# Side-chain swaps in a nanobody against an Arenicella DUF2288 protein

The target is a DUF2288 family protein from Arenicella, or possibly one domain of it.

Target sequence: MNINEAQSNLVAKLHSETAHCAWRELQRFFAQGKVLVVDPSLDLVSIGVSIAEDDAATLKPLIDAAKISAPSSDLARKWYQDDAELWTLVVAPYVLVQDASREA

Its site combines helices, strands and loops, and the binder is a nanobody.

Starting nanobody sequence: QVQLQESGGGLVQPGGSLRLSCAASGRISRSHDMSWFRQAPGKEREFVAVAQRLLRSTFYADSVQGRFTVSRDDAKNTVYLQMNSLKPEDTAVYYCAIARSSGSILGFDYWGQGTQVTVSS

Predicted structure:
Amino acid sequence: MNINEAQSNLVAKLHSETAHCAWRELQRFFAQGKVLVVDPSLDLVSIGVSIAEDDAATLKPLIDAAKISAPSSDLARKWYQDDAELWTLVVAPYVLVQDASREA
Amino acid sequence: QVQLQESGGGLVQPGGSLRLSCAASGRISRSHDMSWFRQAPGKEREFVAVAQRLLRSTFYADSVQGRFTVSRDDAKNTVYLQMNSLKPEDTAVYYCAIARSSGSILGFDYWGQGTQVTVSS
Repeated sequence: MNINEAQSNLVAKLHSETAHCAWRELQRFFAQGKVLVVDPSLDLVSIGVSIAEDDAATLKPLIDAAKISAPSSDLARKWYQDDAELWTLVVAPYVLVQDASREA
Repeated sequence: QVQLQESGGGLVQPGGSLRLSCAASGRISRSHDMSWFRQAPGKEREFVAVAQRLLRSTFYADSVQGRFTVSRDDAKNTVYLQMNSLKPEDTAVYYCAIARSSGSILGFDYWGQGTQVTVSS
């Protein structure tokens, strides 16, 4: 299996595993530092692939720009109060989340 | 397969300090967080702290924030927990854990046997 085939299979897998999830269902993961917030300008599955492949060259500038970050206490409180729904993708050991309101 | 060995537990007076260590042996996944949990008698195991690899950041349970410091030495595959200003409520068996980064399954797949910390006057 070449690299392009392996990456294409991973992309297809992660697309099938992307789902809406209420923030209130993610509290224990948030409390343990497992949640990564992905900026709405980024493709959630592409970031999931980069994490799964440990693509530091792609990830480092995004982390430095805070486009991939931990949820702030203020954001977590707001999402809890609003009963927010988020696009969610699990890439162990992390749960990647992205604001679903950009869906429209 | 990964094996985890905790050390550094013991008996200490309130206000004292201890430093726990957990050395990992075997193959560690590329994206791994190293965490501490604890379990007091009759209570569920609870999260204490994590040294996150991806963001290179640390997270703490509210009950230990400001008193405990987690750190890691990736060259030695070792995580440390510096515990200061210890209280009787910190008495527990402390476990280290490493999450497996295989596929999309959440959880912690590798656990140490634990080290006892007792805070008592």

Numbering runs sequentially along each chain, not by an antibody scheme. Every structure and binding effect here is computed, and none is measured.

At the start, the binder's CDR2 leucines, Leu54 and Leu55, share target Leu36 and Ile63, while CDR1 Asp33 hydrogen-bonds to target Tyr94. In CDR3, Ala99 rests on target Pro93 and Leu106 on target Phe29. Each round alters the running best, initially this design.

## Round 1: p.Ser101Leu

The p.Ser101Leu variant is predicted to show weaker binding than the running best. In CDR3, Ser101 grazes target Ala92 and Pro93, and leucine likewise only grazes Val91 and Ala92. The extra bulk finds no firm partner, and binder Asp33 loses its packing against target Tyr94. The swap is dropped.

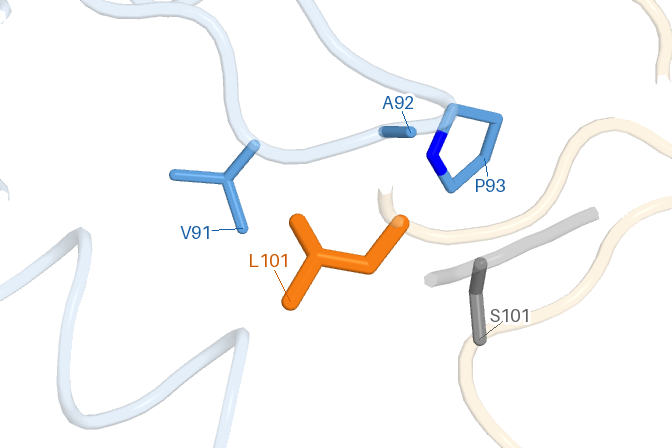
The p.Ser101Leu swap, with the old side chain gray, the new one orange, and target Val91, Ala92 and Pro93 blue. The close-ups each come from a single predicted structure, whose polar contacts are dashed; some don't hold up in repeat predictions, and the text doesn't count them.

## Round 2: p.Asp33Leu

The thing to know about p.Asp33Leu is that it leaves predicted binding about where it is. Leucine gives up the hydrogen bond to target Tyr94 but lies against Lys34, Pro93 and Tyr94. The backbone of binder Ser31 now bonds to that tyrosine, while binder Leu54 leaves target Ile51. These changes seem to cancel, and Asp33 stays.

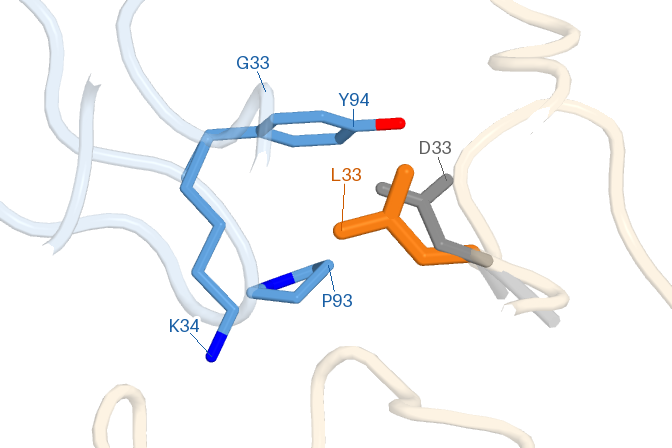
The p.Asp33Leu swap beside target Gly33, Lys34, Pro93 and Tyr94.

## Round 3: p.Leu54Met and p.Ser101Gly

Predicted affinity decreases following p.Leu54Met and p.Ser101Gly. Methionine keeps most of leucine's contacts but trades target Leu36 for Leu59, and glycine loses serine's light touch on target Ala92 and Pro93. Either swap could be responsible, and neither is kept.

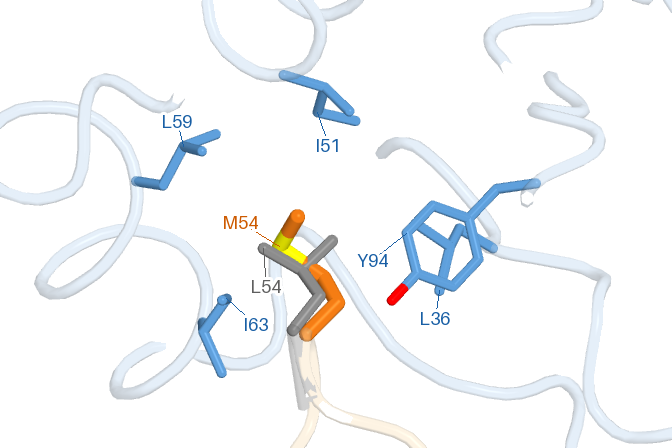
The p.Leu54Met swap among target Leu36, Ile51, Leu59, Ile63 and Tyr94.

## Round 4: p.Arg30Tyr

Versus the running best, p.Arg30Tyr is predicted to bind worse. In CDR1, Arg30 only brushes target Asp54, whereas tyrosine bonds to it through the backbone and leans on target Ala56 and Leu59. Binder Ser31 also gains backbone hydrogen bonds. These gains do not explain the decline, and arginine stays.

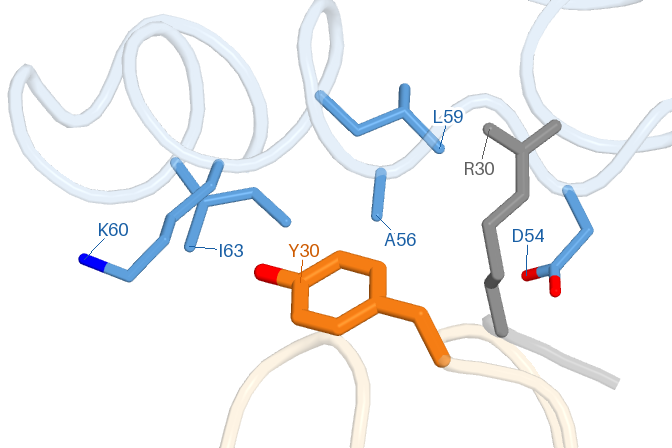
The p.Arg30Tyr swap near target Asp54, Ala56 and Leu59, with the old binder laid onto the new pose.

## Round 5: p.Gln52Trp

Against the running best, p.Gln52Trp loses on computed affinity. Both CDR2 side chains hydrogen-bond to the backbone of target Gly33, but the packing moves from target Tyr94 to Gly33 and Ala70. Despite new contacts elsewhere, the large ring may fit this spot less well. The swap is discarded.

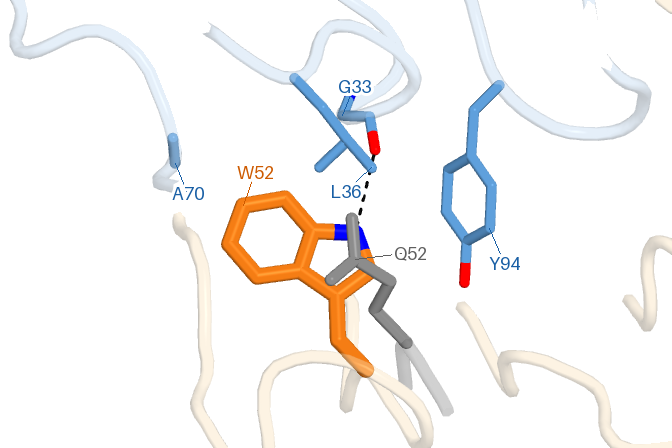
The p.Gln52Trp swap with target Gly33, Leu36, Ala70 and Tyr94.

## Round 6: p.Leu55Lys

Binding after p.Leu55Lys is predicted to be far weaker. Leucine nestles among target Leu36, Ile63, Ser69 and Ala70, while the lysine variant cannot be placed reliably. Burying a charge in this largely nonpolar patch is a likely cause, and Leu55 remains.

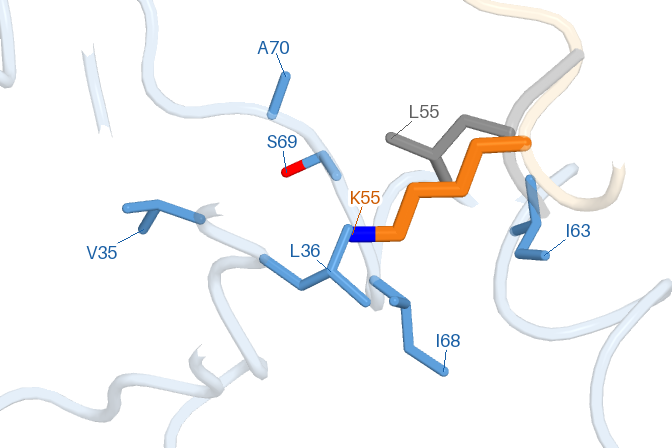
The p.Leu55Lys variant laid onto the earlier design's pose, near target Leu36, Ile63, Ser69 and Ala70.

## Round 7: p.Asp33Thr and p.Ser101Asp

This double variant is expected to bind far more weakly than the running best. Its position on the target is uncertain, so new contacts cannot be read. Threonine might lose the bond to target Tyr94, or aspartate might sit poorly by nonpolar target Ala92 and Pro93. Both swaps are dropped.

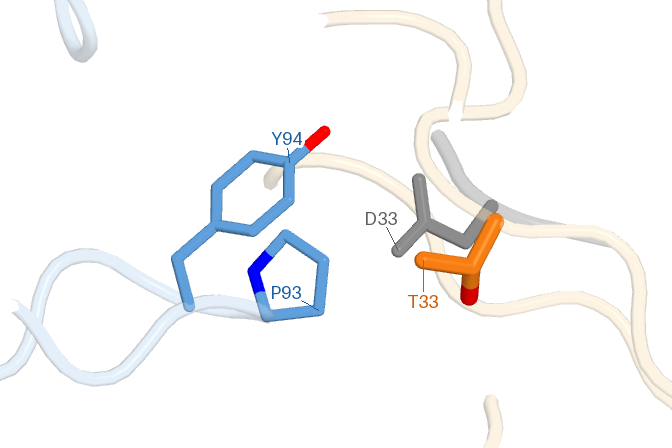
The p.Asp33Thr swap beside target Pro93 and Tyr94.

## Round 8: p.Ser102Gly

The p.Ser102Gly swap strengthens the modelled interaction with the target. In CDR3, Ser102 has no lasting partner, and glycine merely skims target Ala92, so direct contact explains little. Glycine permits backbone angles that other residues resist, which may let the loop settle differently. This variant becomes the running best.

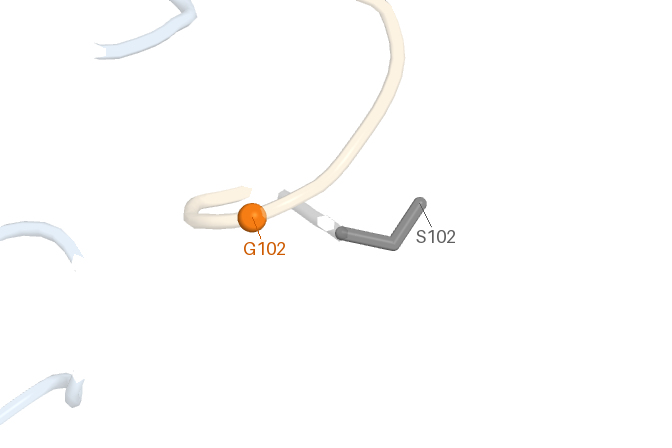
The p.Ser102Gly swap, with the old binder laid onto the new pose and no target residue close enough to draw.

## Round 9: p.Leu106Glu

Computed affinity is roughly maintained following p.Leu106Glu. Glutamate still lies against target Phe29 and adds a salt bridge to target Arg28. The cost of stripping water from the charges may offset that pairing, and the swap is not adopted.

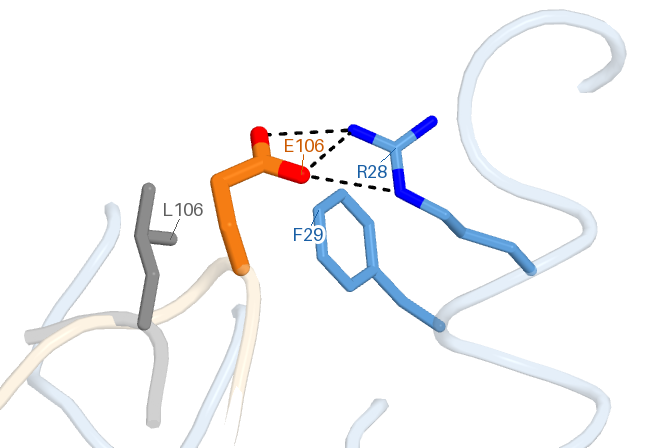
The p.Leu106Glu swap next to target Arg28 and Phe29.

## Round 10: p.Arg30Ile

Versus the running best, p.Arg30Ile is expected to bind worse. Arg30 by now hydrogen-bonds to the backbone of target Ala52, and isoleucine exchanges this for contacts with target Asp54 and Ala56. Binder Gln52 also slips off target Tyr94, and binder Leu54 off target Leu36. As with tyrosine, a less polar residue may draw CDR1 into a less favorable position. Arginine is retained.

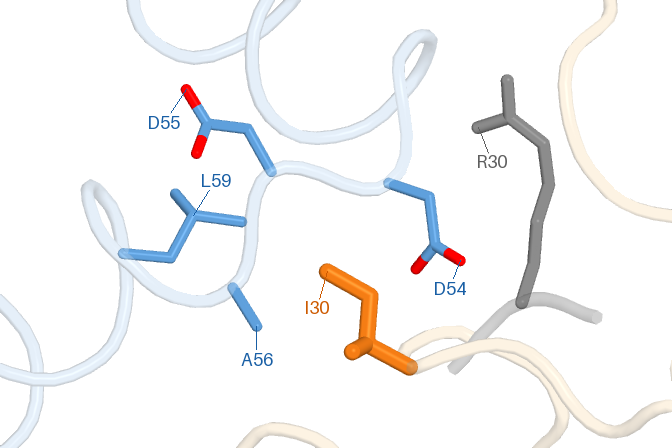
The p.Arg30Ile swap near target Asp54, Asp55, Ala56 and Leu59, with the old binder laid onto the new pose.

## Round 11: p.Arg53Lys and p.Ser101Leu

Against the running best, this pair wins on predicted affinity. Neither residue at CDR2 position 53 holds a target contact. Ser101, now loosely bordering target Ile51 among others, becomes a leucine that presses against target Ile51 and Tyr94. Binder Arg56 gains a salt bridge to target Asp64, though it nears the like-charged target Lys60, and some CDR2 packing is lost.

The same leucine is predicted to be unfavorable in round 1, so Gly102 may have brought a nonpolar partner within reach. A contribution from Lys53 cannot be excluded, and both swaps carry forward.

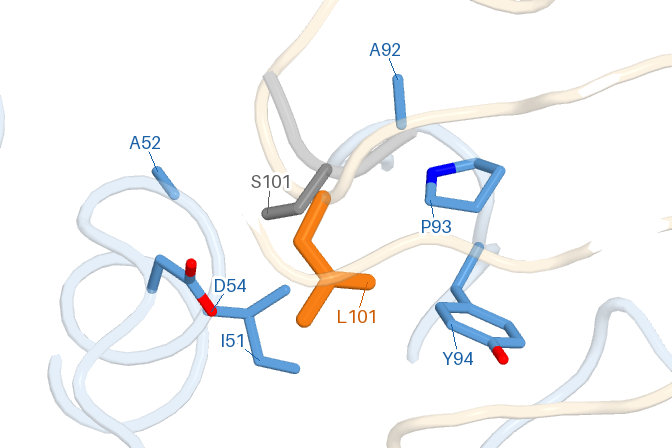
The p.Ser101Leu swap among target Ile51, Ala52, Asp54, Ala92, Pro93 and Tyr94.

## Round 12: p.Asp33Trp

Modelled binding after p.Asp33Trp is weaker. Tryptophan spreads across target Gln32, Gly33, Lys34, Pro93 and Tyr94 but loses aspartate's hydrogen bond. Binder Ser31 and Gln52 lose theirs too, although binder His32 gains some. The ring probably displaces its neighbors, and the swap is rejected.

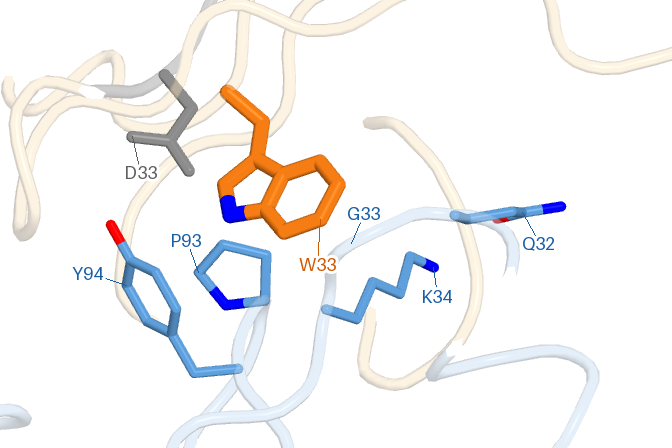
The p.Asp33Trp swap with target Gln32, Gly33, Lys34, Pro93 and Tyr94.

## Round 13: p.Ser31Ile and p.Ile105Val

This variant is expected to bind on par with the running best. Ile31 forfeits serine's hydrogen bonds to target Asp54, while CDR3 position 105 skims target Ala92 either way. Binder His32 takes over from Asp33 in bonding to target Tyr94 and adds packing, perhaps compensating. Neither swap is kept.

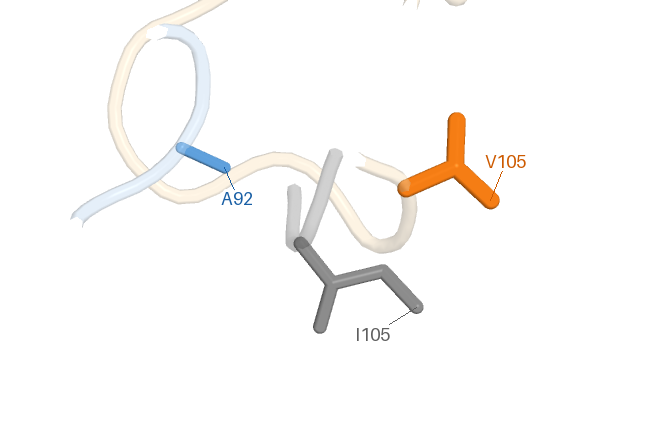
The p.Ile105Val swap beside target Ala92.

## Round 14: p.Leu101Val

The p.Leu101Val swap leaves the predicted strength of the interaction essentially alone. Valine keeps target Ile51 and meets Asp54 in place of Tyr94, suggesting that a smaller aliphatic side chain suffices. Leucine stays.

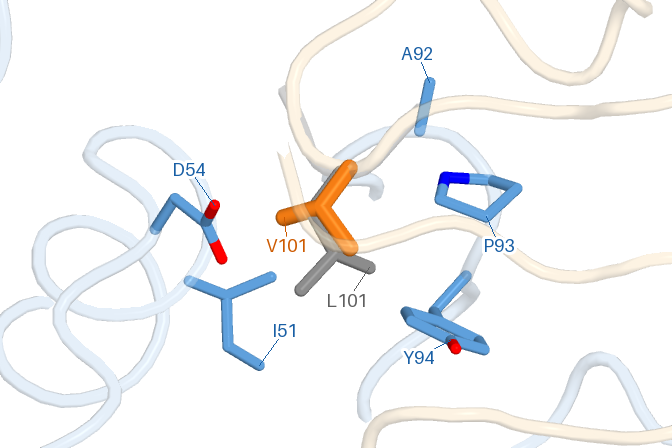
The p.Leu101Val swap near target Ile51, Asp54 and Tyr94.

## Round 15: p.Arg100Leu

Predicted affinity increases following p.Arg100Leu. Both CDR3 residues only brush target Ala92 and Pro93. Binder Leu55 loses target Ser69 and binder Leu101 loses target Tyr94, so the contacts do not account for the gain. The variant becomes the running best.

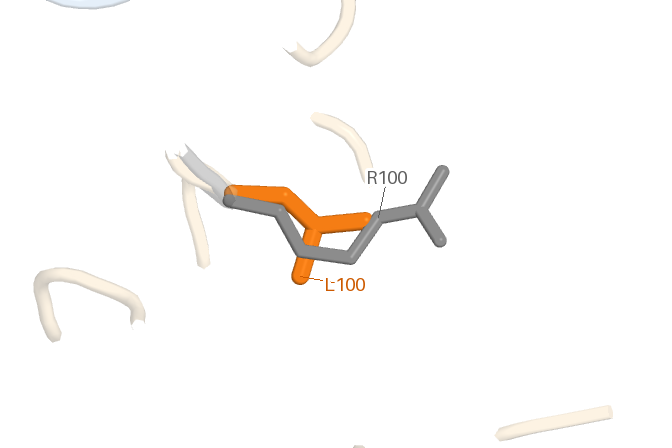
The p.Arg100Leu swap, with no target residue close enough to draw.

## Round 16: p.Leu54Phe

Versus the running best, p.Leu54Phe is computed to bind worse. Phenylalanine keeps leucine's partners, target Ile51, Leu59 and Ile63, and adds Leu36, Ile68 and Tyr94. The rigid ring may touch more while fitting less comfortably. The swap is dropped.

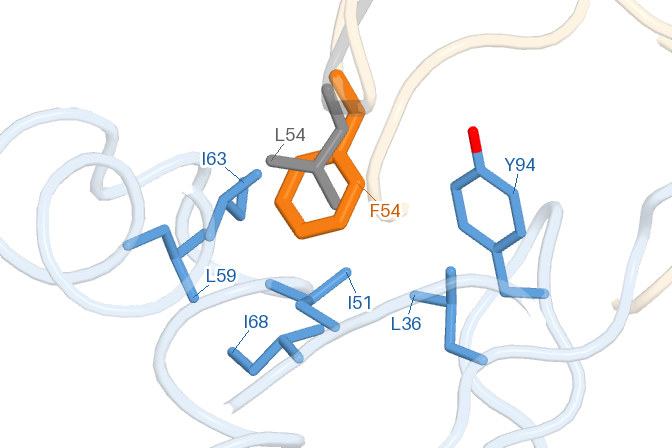
The p.Leu54Phe swap among target Leu36, Ile51, Leu59, Ile63, Ile68 and Tyr94.

## The resulting design

The overall best comes from round 15 and carries p.Arg53Lys, p.Arg100Leu, p.Ser101Leu and p.Ser102Gly. It is predicted to bind far better than the start, with a confidently modelled interface.

Final sequence: QVQLQESGGGLVQPGGSLRLSCAASGRISRSHDMSWFRQAPGKEREFVAVAQKLLRSTFYADSVQGRFTVSRDDAKNTVYLQMNSLKPEDTAVYYCAIALLGGSILGFDYWGQGTQVTVSS

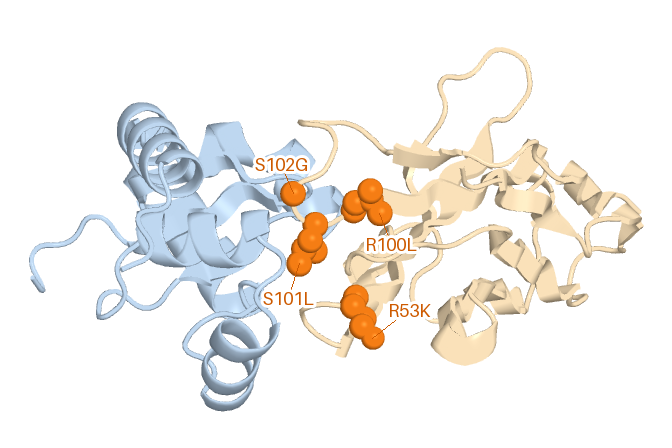
The final complex, with the target pale blue, the binder pale orange and the side chains that differ from the start as orange spheres.

## What this target wants

The predictions favor aliphatic side chains on the target's nonpolar patch of Leu36, Ile51, Leu59 and Ile63: leucines at binder positions 54 and 55, and leucine or valine at 101 when Gly102 and Lys53 are present. They also prefer leucine to arginine at 100, for unclear reasons, and glycine at 102, which ends up bonded backbone to backbone with target Ala92.

Polar binder residues surround this core. Arg30 bonds to target Ala52, Ser31 to target Asp54, Asp33 to target Tyr94, Gln52 to target Gly33 and Arg56 to target Asp64, although positions 31 and 33 can tolerate aliphatic replacements. Binder Phe47, Phe59 and Ala99 add packing.

The predictions argue against lysine at binder position 55, bulky aromatics at 33, 52 or 54, and tyrosine or isoleucine at 30. On this surface, added contact alone is a poor guide to predicted affinity.